Engineer: The site on UPF0225 protein GA0111570_10494 mixes acidic side chains, hydrophobic patches and exposed backbone across strands and loops. How does a helical minibinder satisfy all three?

The target is MTPDFCPCQSGRTYDDCCGPLLAGARTATTAEELMRSRYTAFARGDADHLLRTWAPATRPEPLDLDDGLAWRRLQVLETTAGGPGDEEGWVRFIAHYRSGTDRGTLSEHSHFVRLRGSWYYLDGEIG

The starting binder, 84 residues long, is MSEAEYRAQLRRLLEHSKERKERDRRIMKRHAAQNGLDYDDDDDDDDDDDPNSPLGRARRRFAMYRFEYRQRESAIRWFREELQ

In silico complex, binder last:
């Protein structure tokens, strides 16, 4: 049948986009790539990927993903820095969810930092 | 990155976290007041409430703000410890 498109809305299949990152087969090379993989992890309930990619400074314990929300769409609006040679990056996005028959959005300006060559989510500002 | 540059980065992140925490506190108090929520009640998402009512949506938003606020608290502690 049709390819299993990645939840992050990149237009690529899951296996060619976020899948290898969630499986631990490789790490993100940019802040945007990490952000998309974390969205996909939220959409799939993959707490392990989320905790592995959370900066130690802000990592929650525990992380509860059973909140009744079904994540439906991601729009990445803007990135600032966050490239392969950068130590920090920012991604602004809107994520769309459903709660039963109701719908809502989460807008965030997320801050990412590179520690020992790997990207991590630090925190964000909900808009 | 040198040790000096790293520590400078941590100091900037610490100060930024403090600013964000204060801003988040004000947002949470305003949101709770505007929506009739108990700022200090961690169990505002009671099972008996309709999550899609105006109150349920307000509680979900408040929980998102509270999560961010707690991230600021954790970050401040961690950065201070690293800078010792």
């Amino acid at each position: 049948m049709t390819p299993d498109f990645c939840p992050c809305q990149s237009g690529r299949t899951y296996d060619d986009c976020c899948g290898p990152l969630l499986a631990g087969a490789r790490t993100a090379t940019t802040a945007e790539e990490l952000m998309r993989s974390r969205y996909t992890a939220f959409a799939r309930g993959d707490a392990d990927h989320l905790l592995r990619t959370w900066a130690p400074a802000t990592r929650p314990e525990p992380l509860d993903l059973d909140d009744g929300l079904a994540w439906r769409r991601l729009q990445v609006l803007e990135t600032t820095a966050g490239g392969p040679g950068d130590e920090e990056g920012w991604v602004r996005f809107i994520a769309h969810y459903r709660s039963g028959t109701d719908r809502g959005t989460l807008s965030e300006h997320s801050h990412f930092v590179r520690l020992r060559g790997s990207w991590y989510y630090l925190d964000g500002e909900i808009g | 990155m040198s040790e000096a540059e790293y520590r400078a980065q941590l100091r900037r992140l610490l100060e930024h976290s403090k600013e964000r925490k204060e801003r988040d506190r004000r947002i949470m108090k305003r949101h709770a007041a505007q929506n009739g929520l108990d700022y200090d009640d961690d169990d505002d998402d009671d099972d008996d409430d309709d999550p899609n009512s105006p109150l349920g949506r307000a509680r979900r938003r408040f929980a998102m703000y509270r999560f961010e606020y707690r991230q600021r608290e954790s970050a401040i502690r961690w950065f201070r410890e690293e800078l010792q």

Analyst: It has to offset the cost of stripping water from polar groups while covering the nonpolar ones. Every structure here, and every gain, loss or tie, is a computational estimate rather than a measurement.

Engineer: Give me a call on the binder swaps R20->L/F67->Y: keep, cut, or indifferent?

Analyst: Indifferent; predicted binding is flat. On the first helix, L20 gives up arginine's salt bridge to target D123 and only grazes E125. On the second, Y67 moves from target W54 and P60 to I126. The changes may offset each other. The start remains the running best.

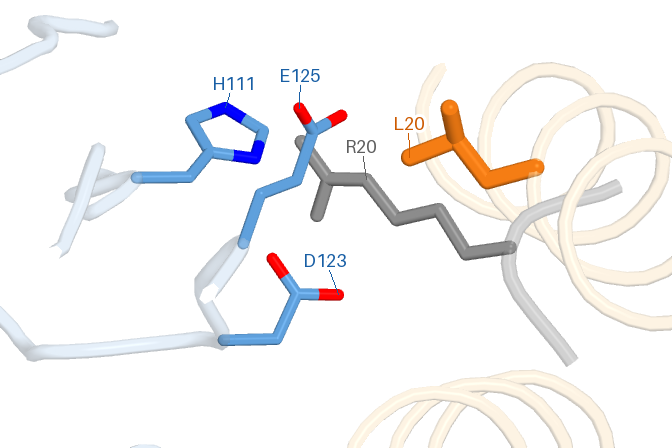
R20->L near target H111, D123 and E125, with the old side chain gray, the new one orange and target residues blue. Only one of the repeated predictions is pictured each time, with dashes for its possible hydrogen bonds; the discussion ignores those that don't recur across predictions.

Engineer: In the model, does Q71->I/S74->V tighten or loosen the complex?

Analyst: It loosens the modelled complex sharply. Both second-helix residues lose hydrogen bonds, Q71 to target W54 and S74 to the backbone of target A57. Isoleucine still rests on target T58, but neither new side chain can hydrogen bond, which may explain the loss.

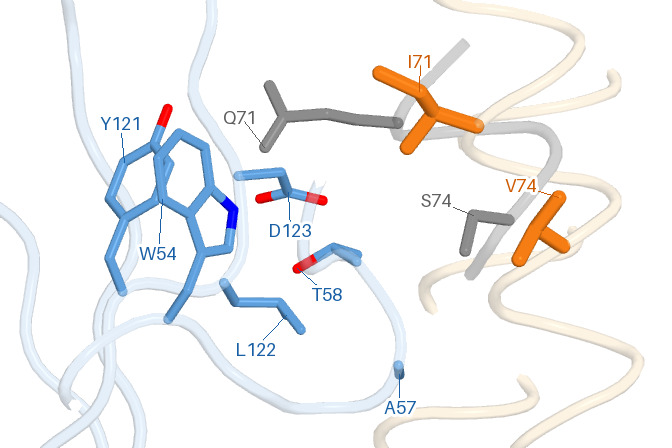
Q71->I/S74->V near target W54, A57, T58 and D123.

Engineer: Estimate whether E68->D/A75->E improves, impairs, or maintains binding.

Analyst: Likely impairs it severely. Binder E68 hydrogen bonds to the backbone of target E125 and I126, and binder A75 meets target A57 backbone to backbone. After the swaps, the model cannot place the binder reliably, so there are no new contacts to interpret.

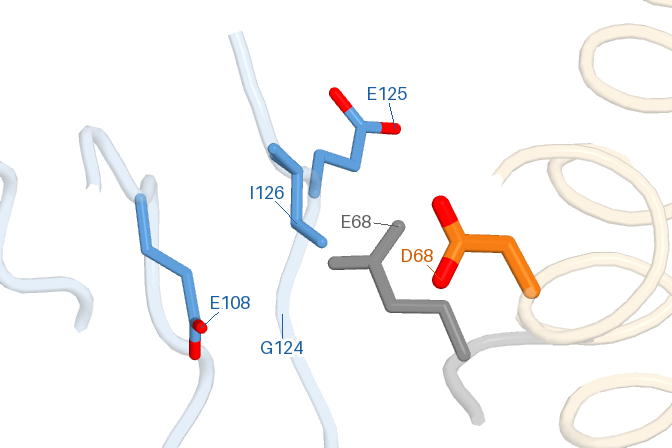
E68->D near target E108, G124, E125 and I126.

Engineer: Keep or cut R20->N/A75->I?

Analyst: Cut; predicted binding worsens. N20 forms no lasting contact in place of the salt bridge to target D123. I75 trades the backbone bond with target A57 for packing against T58, L122 and D123, and the binder shifts. The bulkier residue may be displacing the helix.

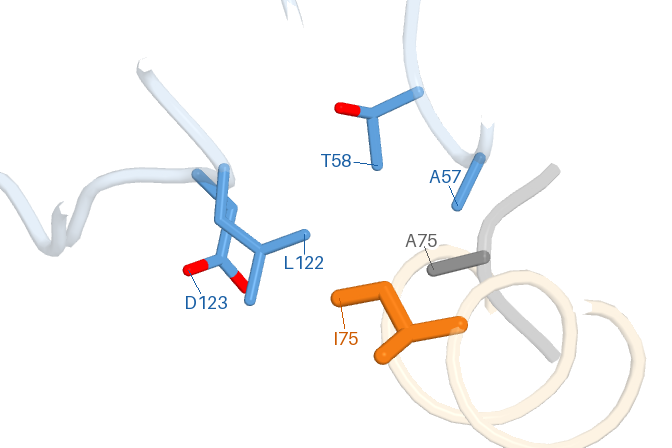
A75->I near target A57, T58, L122 and D123.

Engineer: Does Q9->E/Q71->T tighten or loosen things?

Analyst: The modelled complex is much looser. First-helix position 9 stays peripheral, brushing target R114 and L115 instead of E87 and E88. T71 retains target T58 but loses W54 and D123, perhaps for lack of reach, and binder R72 loses its backbone bond to target G124.

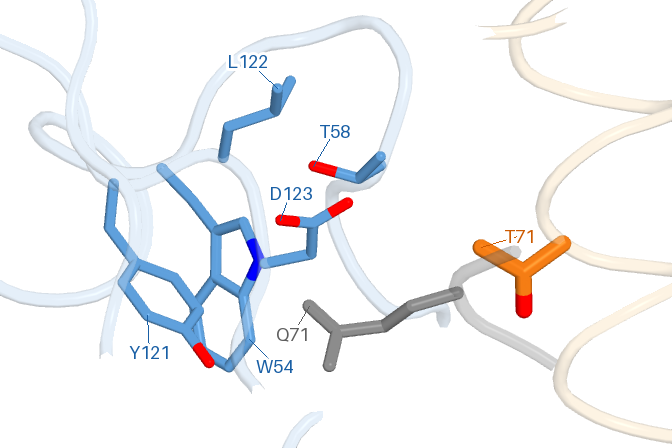
Q71->T near target W54, T58 and D123.

Engineer: What is your estimate for Y65->F/E68->R?

Analyst: Likely maintains binding. F65 lies against target I126 as tyrosine does. R68 turns an unfavorable pairing with target E108 into a salt bridge, but gives up glutamate's backbone hydrogen bonds, plausibly an even trade. The start is still the running best.

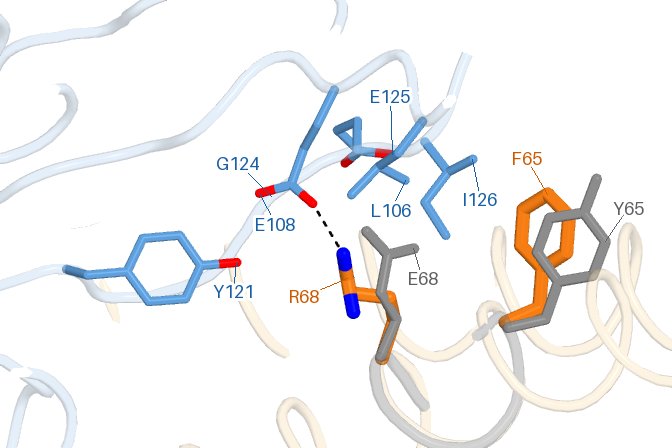
Y65->F/E68->R near target L106, E108, E125 and I126.

Engineer: Give me a call on R57->N/S74->E.

Analyst: Cut; predicted binding falls. Neutral N57, on the second helix, cannot preserve the salt bridge to target D102. E74 only skims target A57, where serine's hydroxyl can donate a bond to the backbone. The binder shifts, and either loss could be responsible.

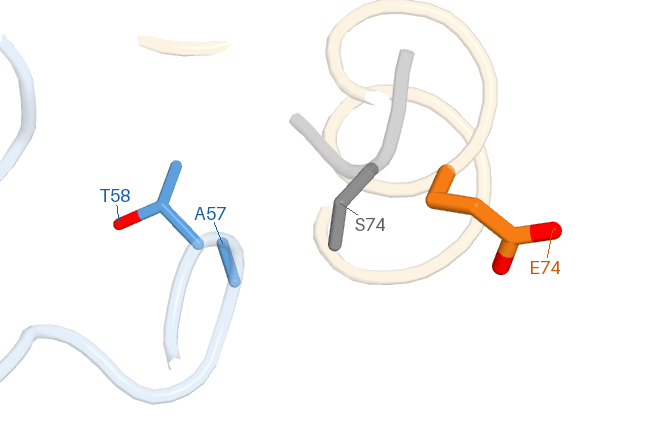
S74->E near target A57 and T58.

Engineer: Is the complex tighter or looser with L13->D/R23->V?

Analyst: Far looser in the model. On the first helix, D13 replaces a lightly engaged leucine with a negative charge near target E88, while V23 loses the salt bridge to target E125. Binder R20 also lets go of target D123. This acidic surface probably resists the shift toward negative charge.

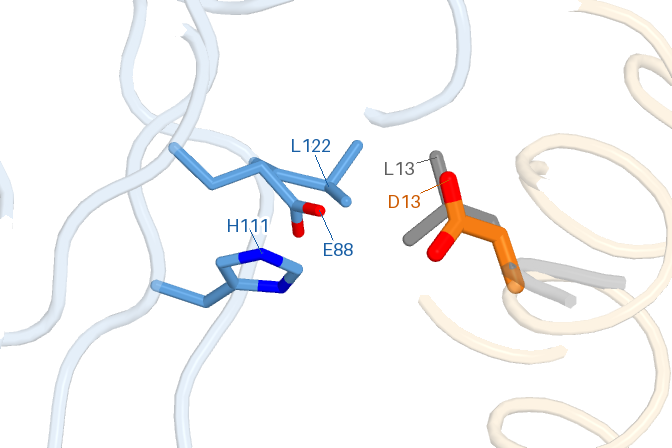
L13->D near target E88, H111 and L122.

Engineer: Estimate the effect of Q9->H/E68->F.

Analyst: Likely improves binding, and this becomes the running best. H9 settles against target E87 and E88, which glutamine only brushes, and hydrogen bonds to the R114 backbone. F68 sacrifices backbone bonds but removes the charge conflict with target E108, spreading over E108, G124, E125 and I126. Either swap may contribute. Binder Q71 loses its bond to target W54, so that bond looks dispensable.

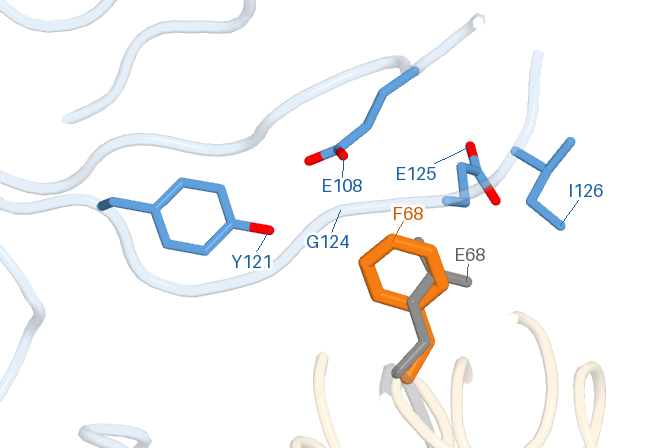
E68->F near target E108, G124, E125 and I126.

Engineer: Keep or cut F68->Q/Q71->Y?

Analyst: Cut; predicted binding drops steeply. Q68 bonds to the backbone of target I126 but gives up the ring's broad coverage, and binder R61 and Y65 come off I126. Despite its size, Y71 makes only glancing contact with target W54, T58 and D123. Lost packing is a plausible cause.

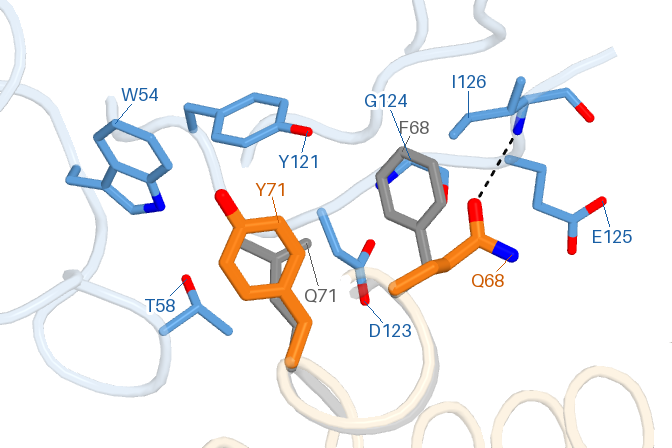
F68->Q/Q71->Y near target W54, T58, D123 and I126.

Engineer: Does F67->L/S74->V tighten or loosen the complex?

Analyst: It greatly loosens the modelled complex. F67 hardly reaches target W54 in the running best, and L67 has no persistent contact. V74 again forfeits the bond to target A57. That makes serine's loss the stronger suspect, though binder F68 also slips off target E108.

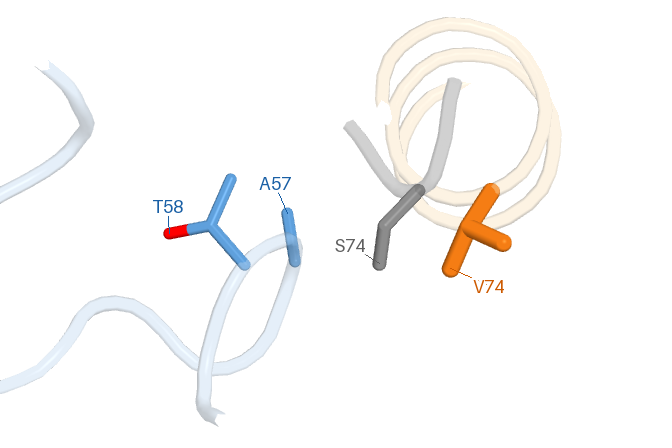
S74->V near target A57 and T58.

Engineer: Does R20->K/Y65->L improve, impair, or maintain binding?

Analyst: Likely improves it, giving a new running best. R20, by now paired with target E125, becomes a lysine that bridges to target D123 and hydrogen bonds to H111. L65 keeps the contact with target I126, and binder M64 gains one with target L106. Lysine's compact charged tip may fit better, but the swaps share the credit.

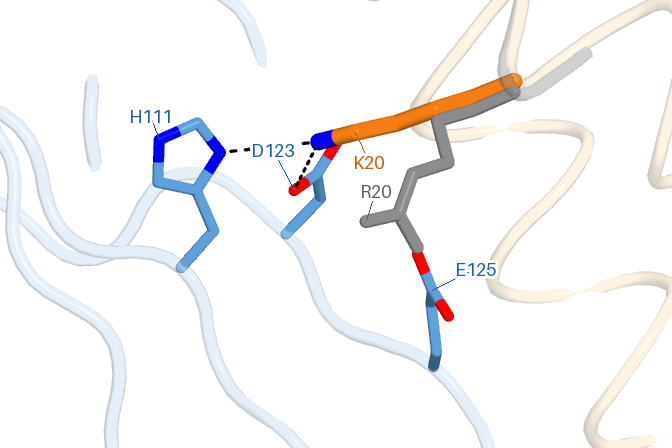
R20->K near target H111, D123 and E125.

Engineer: What is the call on L13->Y/R61->K?

Analyst: Cut; predicted binding weakens. Y13 adds target E88 and H111 to leucine's contact with V113, but binder H9 loses target E87 and R114, and binder Y6 loses target R116. On the second helix, K61 drops arginine's packing against target I126. The larger ring may gain contacts at its neighbors' expense.

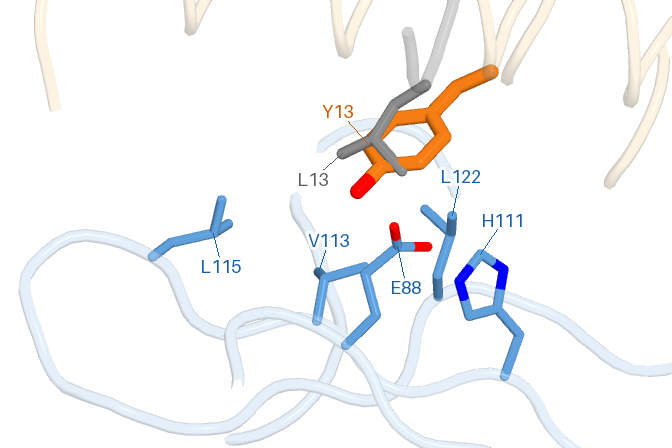
L13->Y near target E88, H111 and V113.

Engineer: Tighter or looser with Y6->H/F68->L?

Analyst: Much looser, as modelled. H6, early in the first helix, holds target R116 but loses L115. L68 retains only target I126 from the patch phenylalanine covers, and binder M64 leaves target L106. Hydrophobicity alone seems insufficient at 68; a broad, flat face may matter.

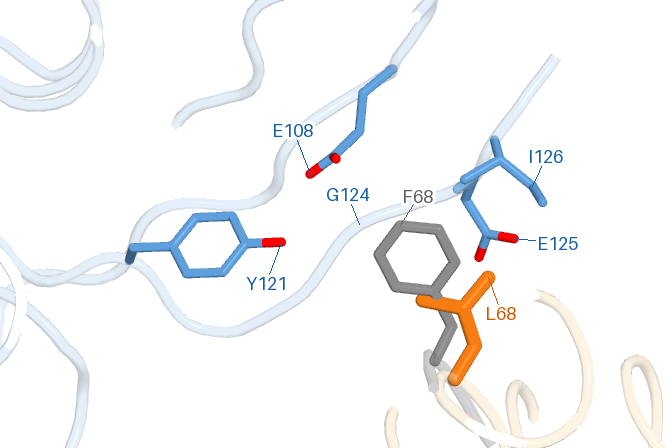
F68->L near target E108, G124, E125 and I126.

Engineer: Estimate what R23->H/R72->E does.

Analyst: Likely maintains binding, so the running best stands. H23 replaces the salt bridge to target E125 with a hydrogen bond and packing. E72 loses arginine's bonds to target D123 and G124 and puts like charges together, and binder K20 loses its partners. Binder H16 may compensate by hydrogen bonding to target H111 and D123.

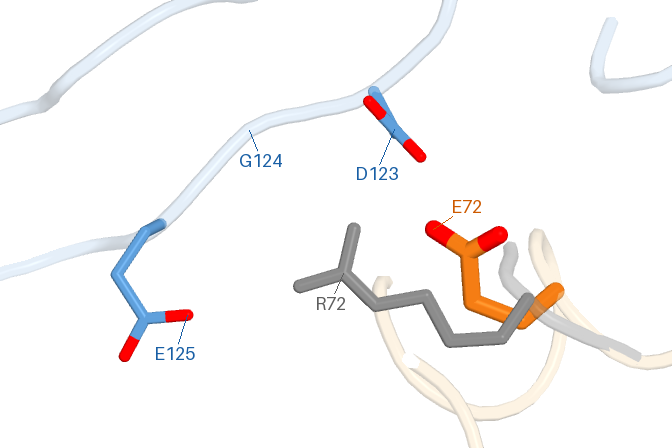
R72->E near target D123, G124 and E125.

Engineer: Keep, cut, or indifferent on L13->V/R72->M?

Analyst: Cut; predicted binding is far worse. V13 still touches target V113, while M72 rests on target D123 without arginine's polar bonds. Binder K20, R61 and F68 lose target H111, I126 and E108, respectively. Since glutamate at 72 is tolerated in the previous step, the missing salt bridge alone cannot explain this, and the cause is unclear.

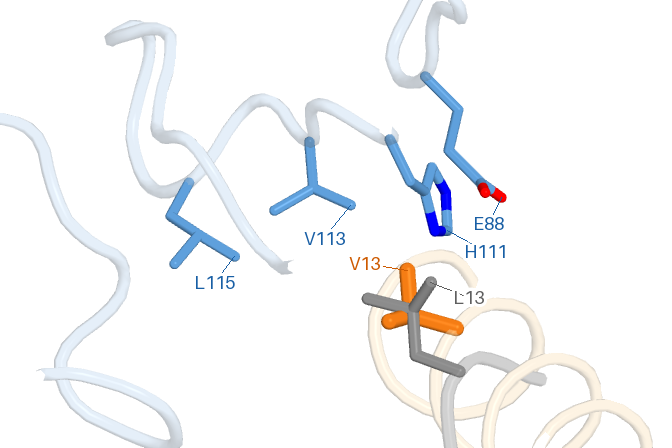
L13->V near target E88, H111, V113 and L115.

Engineer: Which design is best overall?

Analyst: The one carrying Q9->H/R20->K/Y65->L/E68->F. It is predicted to bind far better than the start, with a confidently modelled interface.

Its sequence is MSEAEYRAHLRRLLEHSKEKKERDRRIMKRHAAQNGLDYDDDDDDDDDDDPNSPLGRARRRFAMLRFFYRQRESAIRWFREELQ

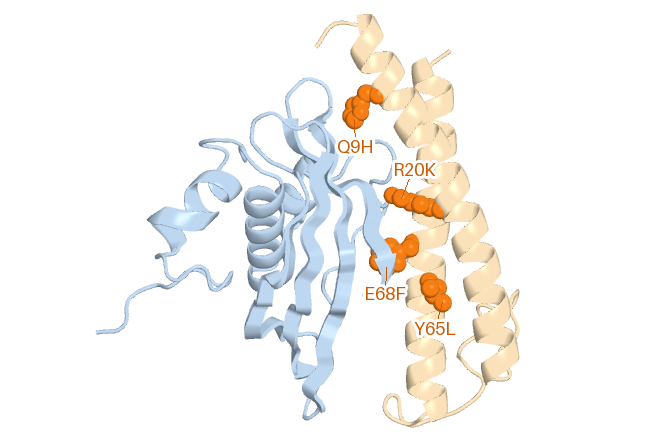
The final complex, with the target pale blue, the binder pale orange and the side chains that differ from the start as orange spheres.

Engineer: What does this target want from a binder?

Analyst: The predictions favor nonpolar coverage of the target strands, flanked by well-placed polar groups. Every step combines swaps, so preferences at single positions are inferences.

On the binder's second helix, they favor an aromatic ring at 68 over target E108 and G124 through I126, with R61, M64 and a hydrophobic residue at 65 gathered around I126. Binder Q71 lies against target T58 and D123. Small residues suit 74 and 75, where serine and alanine bond to the backbone of target A57, beside the packing of binder W78 and F79.

On the first helix, they favor Y6 against target L115 and R116, H9 at the target R114 backbone, leucine at 13 against target V113, and lysine at 20 between target H111 and D123. Binder R23 and R72 pair with target E125 and D123, though those charges appear negotiable when other hydrogen bonds form.

The models argue against trading the ring at 68 for leucine or glutamine, enlarging 74 or 75, placing an acid at 13, or replacing Q71 with isoleucine, threonine or tyrosine. They also discourage gaining contacts at one position while pulling its neighbors off the target.